The starting design is a nanobody that sits against the strands of a polyhydroxyalkanoic acid system protein from an unclassified Variovorax. The structures and binding effects described here are all computed, not measured in a lab.

Target: MPAREIKEIDASKSKVAACLAGKLKETSYEVTTREDSVTLRSGAITLRVFDLEESTHGTLVTVYVASAFHITQSKNMLDECQAQLEGGK

Starting nanobody: QVQLVESGGGLVQAGGSLRLSCAASGFIGGIVAQAWYRQAPGKEREWVAAILVADGDTRYADSVKGRFTISRDNAKNTVYLQMNSLKPEDTAVYYCNVLKLISEDRRRKYWGQGTQVTVSA

Backbone model:
Amino acid sequence: MPAREIKEIDASKSKVAACLAGKLKETSYEVTTREDSVTLRSGAITLRVFDLEESTHGTLVTVYVASAFHITQSKNMLDECQAQLEGGK
Amino acid sequence: QVQLVESGGGLVQAGGSLRLSCAASGFIGGIVAQAWYRQAPGKEREWVAAILVADGDTRYADSVKGRFTISRDNAKNTVYLQMNSLKPEDTAVYYCNVLKLISEDRRRKYWGQGTQVTVSA
């Protein structure tokens, strides 16, 4: 599963994870949130992974997407979370 | 047996340019990203730039956008960082990094030994 995006967001890992999980809640697929990742799955199949790494400037997010069809949606989701977390507080 | 070797560091005046290289060897597939990080004295290591291997897309930290360019020579398995308009605050040890897929759920970072960049006023 290839990496399709990397972005730094000025917020804690837990806040970034919560934002990403919230946006994925609208799917019928399983969302799993861990300390350093948010994963979207269909049964045994991993559809998307958001890896979270603490950085000097907040959280470095690396995005893995199984289908090229969903690359743009995943990038837009990150941009929305960045705007919400950096602009909201 | 994996190995990352940085080169191209040195002393340069503010406004000048340097080009760093990172030769990667011993990787048998699974590289998903290659990146540069830097660490200034007394500070934590920070991410600078990355190239995503699948599409060749590049990403940059805000502090270096428009001044630094990451690129990759697939034939040589080598990554470069072109640093233009250098500032004293760019002074740091620069580290090459490879992000490798170990399994579907697991990734691992590999680090070079670093190359010193010093930018004088």

Residues are numbered sequentially along each chain, not by an antibody scheme. The binder's framework Trp47 and CDR2 residues Ala50 and Leu52 gather around target Ile6, while CDR1 and CDR3 meet target Tyr64. Salt bridges link binder Asp55, Arg59, Arg107 and Lys109 to target Arg4, Glu5, Asp51 and Glu53, respectively. Each mutant is built on the best design so far, the baseline.

V32G/E104R changes CDR1's Val32, which rests on target Ala3 and Tyr64, and CDR3's Glu104, which grazes target Thr46. With both mutations, the binder is predicted to bind about as tightly, and the baseline stays. Glycine loses Tyr64, and arginine only brushes the target. New packing by binder Ala54 and Leu101 on target Pro2 and Met1 may compensate.

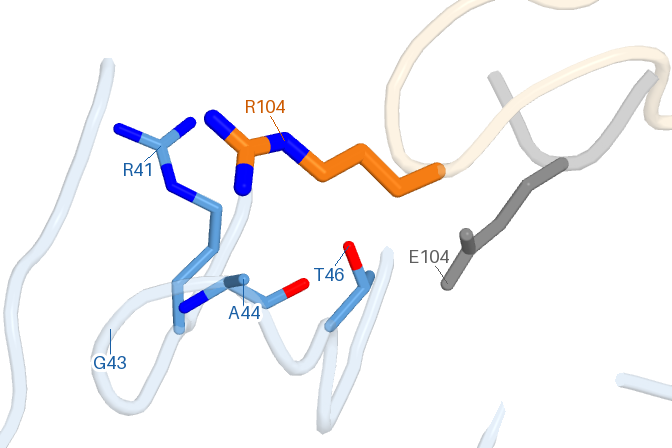
E104R near target Arg41, Ala44 and Thr46, with the old side chain gray, the new one orange and target residues blue. Each close-up shows one of several predicted models, with close polar atoms joined by dashes; only those that persist from model to model count as bonds in the text.

D57G/R59T alters CDR2. Asp57 grazes target Lys75, while Arg59, also near that lysine, pairs with target Glu5 and lies against Ile6. The mutant behaves as a weaker binder in the model and is dropped. No reliable pose emerges. Losing the Glu5 salt bridge is a plausible cause, though the mutations are not separated.

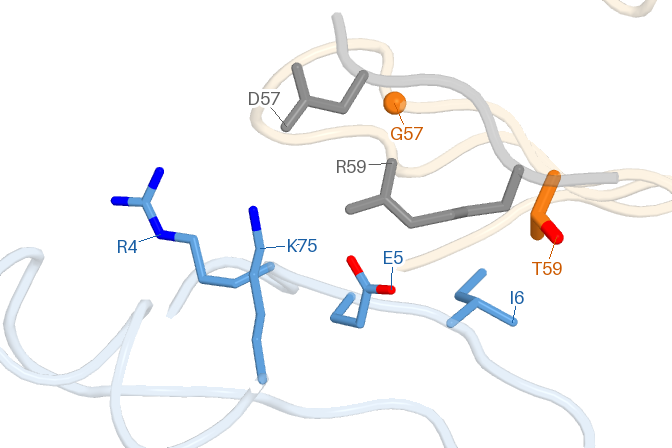
D57G/R59T beside target Glu5, Ile6 and Lys75.

D55E/E104P replaces the aspartate paired with target Arg4 and the glutamate grazing Thr46. Predicted binding improves, making this the baseline. Glu55 keeps the salt bridge, and Pro104 skims target Met1. The longer acid may reach more comfortably, or proline may steady CDR3.

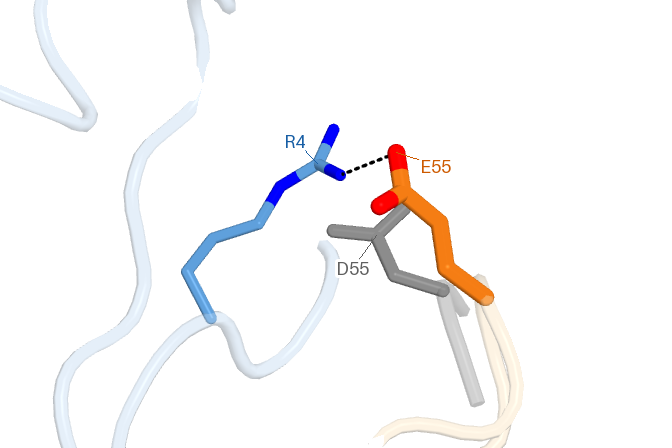
D55E next to target Arg4.

V32L/A33I enlarges neighboring CDR1 residues. Val32 now only brushes target Met1, Ala3 and Tyr64, and Ala33 has no lasting contact. Together, the mutations are predicted to favor binding, and both are kept. Leu32 settles on Tyr64 and Ile33 on Ala3. This hydrophobic packing seems to outweigh the loss of binder Leu52's contact with Ala3 and binder Asp105's salt bridge to target Arg41.

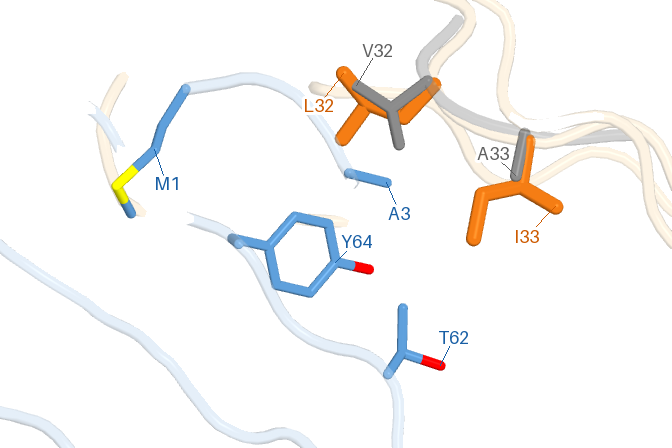
V32L/A33I among target Met1, Ala3, Thr62 and Tyr64.

L99I reshapes a CDR3 residue lying against target Tyr64. With it, the modelled binder holds the target more tightly and becomes the baseline. Ile99 makes only slight contact with Tyr64, so the contacts do not explain the gain.

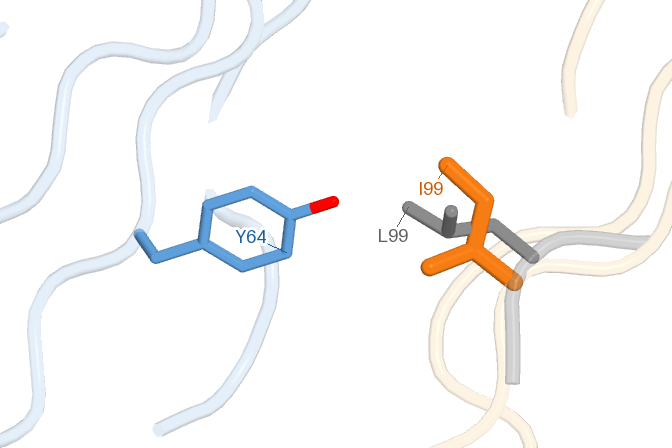
L99I beside target Tyr64.

L32F/E55Y puts aromatics in place of the leucine on target Tyr64 and the glutamate paired with Arg4. The mutant is predicted to be a much poorer binder and is discarded. Phe32 leaves Tyr64 and just brushes target Met1 and Pro2. Tyr55 packs against Pro2 and Arg4 but cannot form a salt bridge. Binder Arg107 also slips off Tyr64, and fresh CDR3 packing apparently cannot cover these losses.

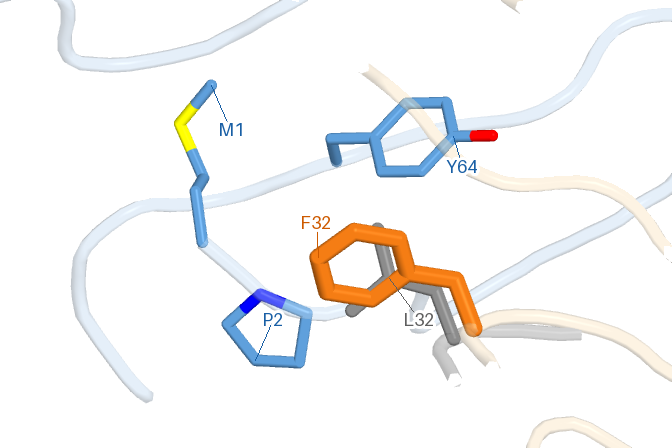
L32F with target Met1, Pro2 and Tyr64.

K109R swaps the CDR3 lysine paired with target Glu53. Computed binding is essentially unaffected, so the baseline stands. Arginine makes the same salt bridge, suggesting that either positive side chain serves.

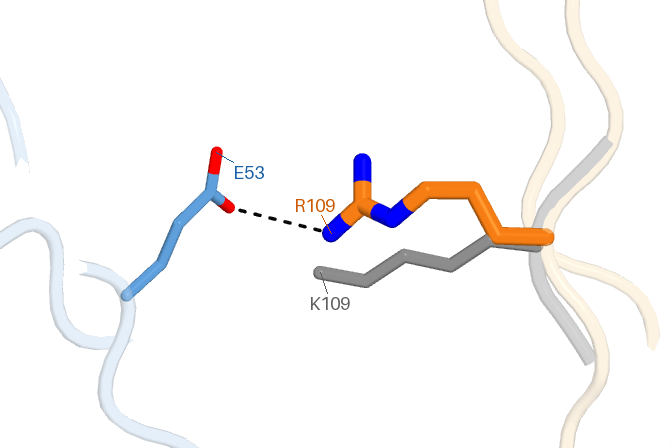
K109R next to target Glu53.

V53T/L101A/R108E/K109R combines that swap with changes at binder Val53 and Arg108, neither in steady contact, and Leu101, which grazes target Met1. As a set, they favor binding in the prediction and are all carried forward. Arg109 still pairs with Glu53, while the other new residues make no stable contact. Binder Ile33 now also reaches target Ile6 and Tyr64, as Ala50 eases off Ile6. The benefit may therefore be indirect, and no single mutation can claim it.

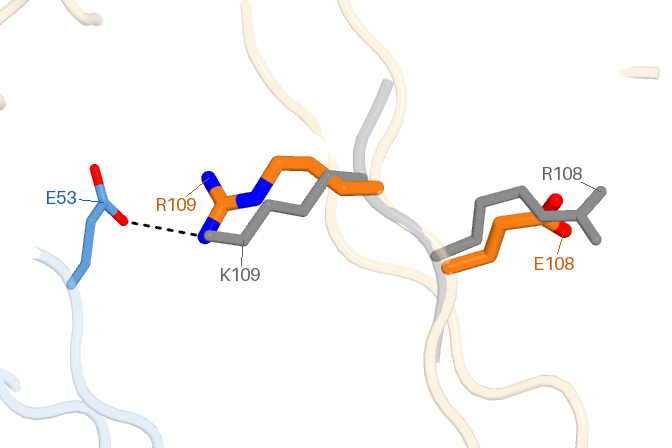
R108E/K109R near target Glu53.

I33G/Q34M/L52I/I99G changes that well-packed Ile33, the noncontacting Gln34, Leu52, which lies along target Ala3 through Ile6, and Ile99 at the edge of Tyr64. With these mutations, the binder is expected to bind far less tightly, and the baseline holds. The model finds no dependable pose, perhaps because the glycines strip away hydrophobic bulk and loosen the loops.

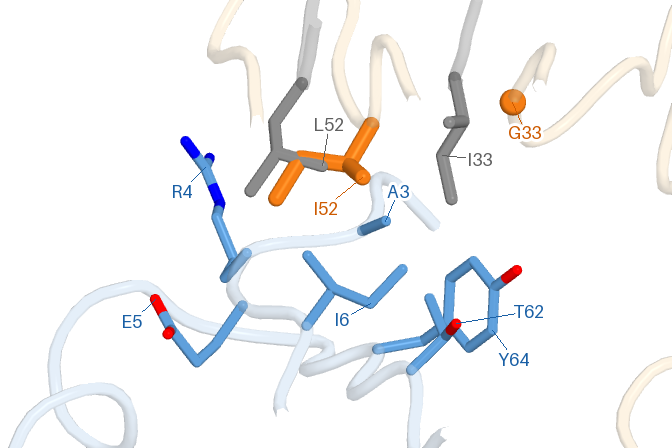
I33G/L52I beside target Ala3 through Ile6, Thr62 and Tyr64.

L52E/R59K/I99A/R107T again changes Leu52 and Ile99, along with the arginines paired with target Glu5 and Asp51. This mutant comes out as a badly compromised binder in the model and is set aside. It has no trustworthy pose. Placing an acid near target Glu5 and Ile6 could be costly, as could removing Asp51's partner.

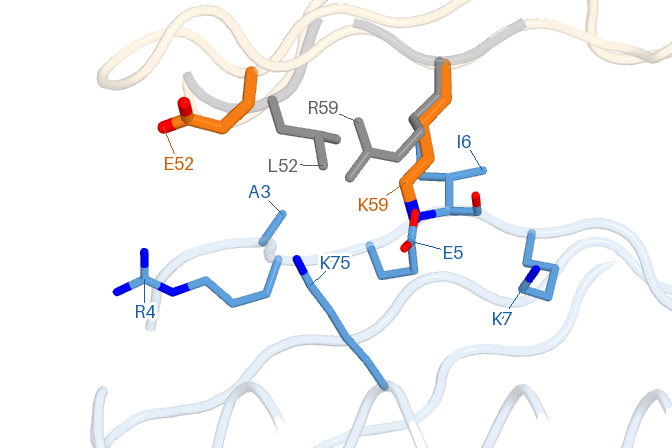
L52E/R59K overlaid on the baseline's pose, near target Ala3 through Lys7 and Lys75.

A50L enlarges a CDR2 residue that just reaches target Ile6. Predicted binding suffers greatly, so alanine stays. Leu50 does pack against Ile6, but binder Trp47 and Ile33 both lose that residue, and Ile33 loses Tyr64 too. The leucine probably crowds out more useful neighbors.

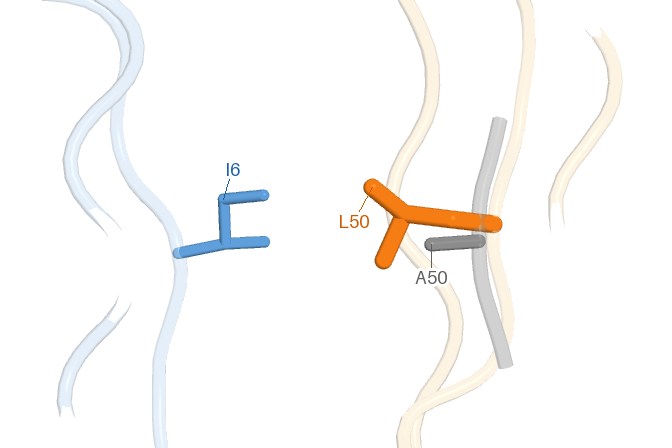
A50L beside target Ile6.

R59H/R109Y replaces the arginines paired with target Glu5 and Glu53. Taken together, the mutations are computed to strongly disfavor binding, and neither is kept. His59 hydrogen-bonds to Glu5 and the Ile6 backbone, while Tyr109 merely skims target Asp51 and Glu53. Binder Ile33 also loses Tyr64. Largely neutral side chains seem poor substitutes opposite these acids.

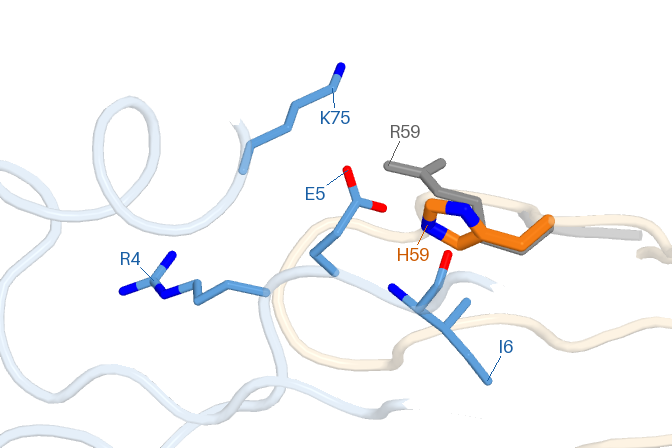
R59H with target Arg4, Glu5, Ile6 and Lys75.

A54G/I99Y changes two lightly engaged residues, Ala54 by target Pro2 through Arg4 and Ile99 by Tyr64. With this pair, modelled binding is much weaker, leaving the baseline in place. Gly54 grazes only Pro2. Tyr99 hydrogen-bonds to target Asp51 and packs against it and Tyr64, but binder Ile33 trades Ile6 and Tyr64 for Thr62. Once more, added bulk may be displacing a useful neighbor.

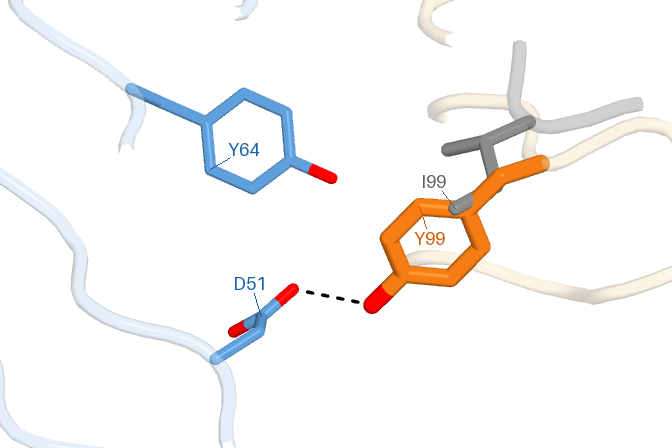
I99Y near target Asp51 and Tyr64.

D105W/R107V replaces CDR3's Asp105, hydrogen-bonded to target Thr46, and Arg107, which pairs with Asp51 and lies on Tyr64. The mutant is predicted to be a far weaker binder and is not adopted. No convincing pose is found, possibly because these hydrophobic residues cannot maintain the loop's polar contacts.

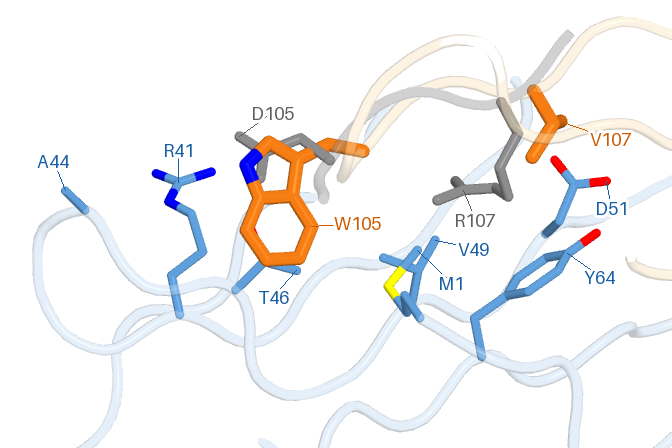
D105W/R107V among target Arg41, Thr46, Val49, Asp51 and Tyr64.

R107Y changes only the arginine spanning target Asp51 and Tyr64. Computed binding falls sharply, and arginine is retained. Tyrosine still meets Tyr64 but gives up the salt bridge, and binder Ile33 and Leu52 lose packing too. Either loss could contribute.

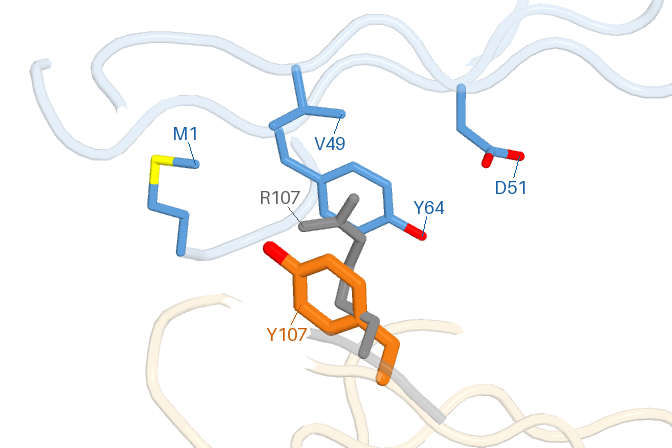
R107Y beside target Val49, Asp51 and Tyr64.

R107M puts a flexible, uncharged chain at that same site by target Asp51 and Tyr64. On its own, it is predicted to strongly disfavor binding and is dropped. Methionine keeps the Tyr64 contact, and no packing is lost elsewhere, which points to the missing salt bridge as the cause.

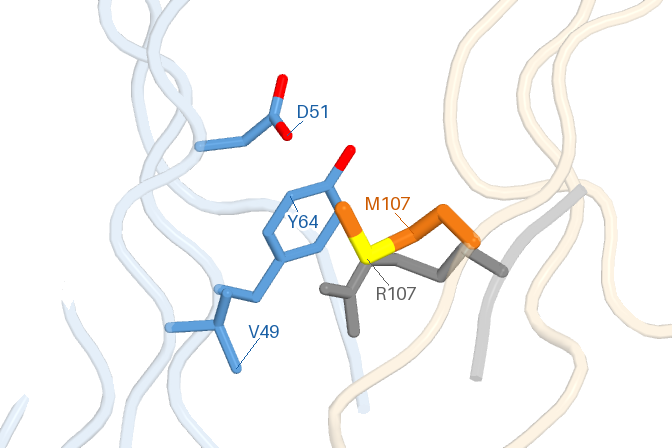
R107M beside target Val49, Asp51 and Tyr64.

I33Y/R59E/P104M/R107Y changes the isoleucine on target Ala3, Ile6 and Tyr64, the proline grazing Met1, and the arginines paired with Glu5 and Asp51. With these mutations, the binder is expected to bind far less tightly, and the baseline remains. No reliable pose emerges. R107Y already fares badly alone, and Glu59 would likely repel target Glu5.

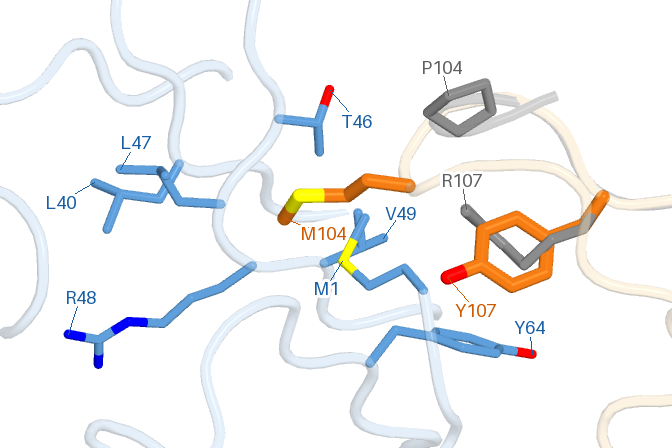
P104M/R107Y overlaid on the baseline's pose, near target Met1, Thr46 through Val49 and Tyr64.

The best design overall is V32L/A33I/V53T/D55E/L99I/L101A/E104P/R108E/K109R. It has a confidently modelled interface and is predicted to bind far better than the starting nanobody.

Final nanobody: QVQLVESGGGLVQAGGSLRLSCAASGFIGGILIQAWYRQAPGKEREWVAAILTAEGDTRYADSVKGRFTISRDNAKNTVYLQMNSLKPEDTAVYYCNVIKAISPDRRERYWGQGTQVTVSA

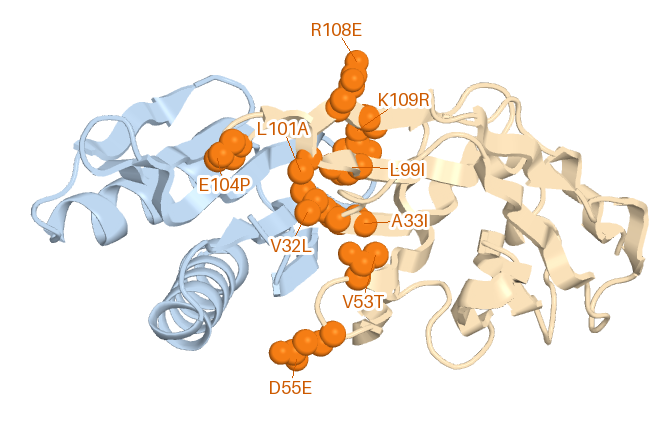
The final complex, with the target pale blue, the binder pale orange and side chains that differ from the start as orange spheres.

The predictions favor a snug hydrophobic center over target Ala3, Ile6 and Tyr64. That means aliphatic side chains at binder positions 32, 33 and 52, alongside Trp47, with a small alanine at 50 and isoleucine at 99. Around the center, they favor matched charges: an acid at binder 55 for target Arg4, arginine at 59 for Glu5, arginine at 107 for Asp51, and arginine or lysine at 109 for Glu53. The evidence is clearest at 107, where single mutations isolate the effect. Binder Tyr37, Glu46 and Asp105 add hydrogen bonds to target Glu53, His57 and Thr46, respectively.

The changes to avoid, by these predictions, are trading a salt bridge for neutral packing and adding bulk that pushes binder Ile33 off target Ile6 and Tyr64. A larger side chain can gain contacts of its own while costing its neighbors more.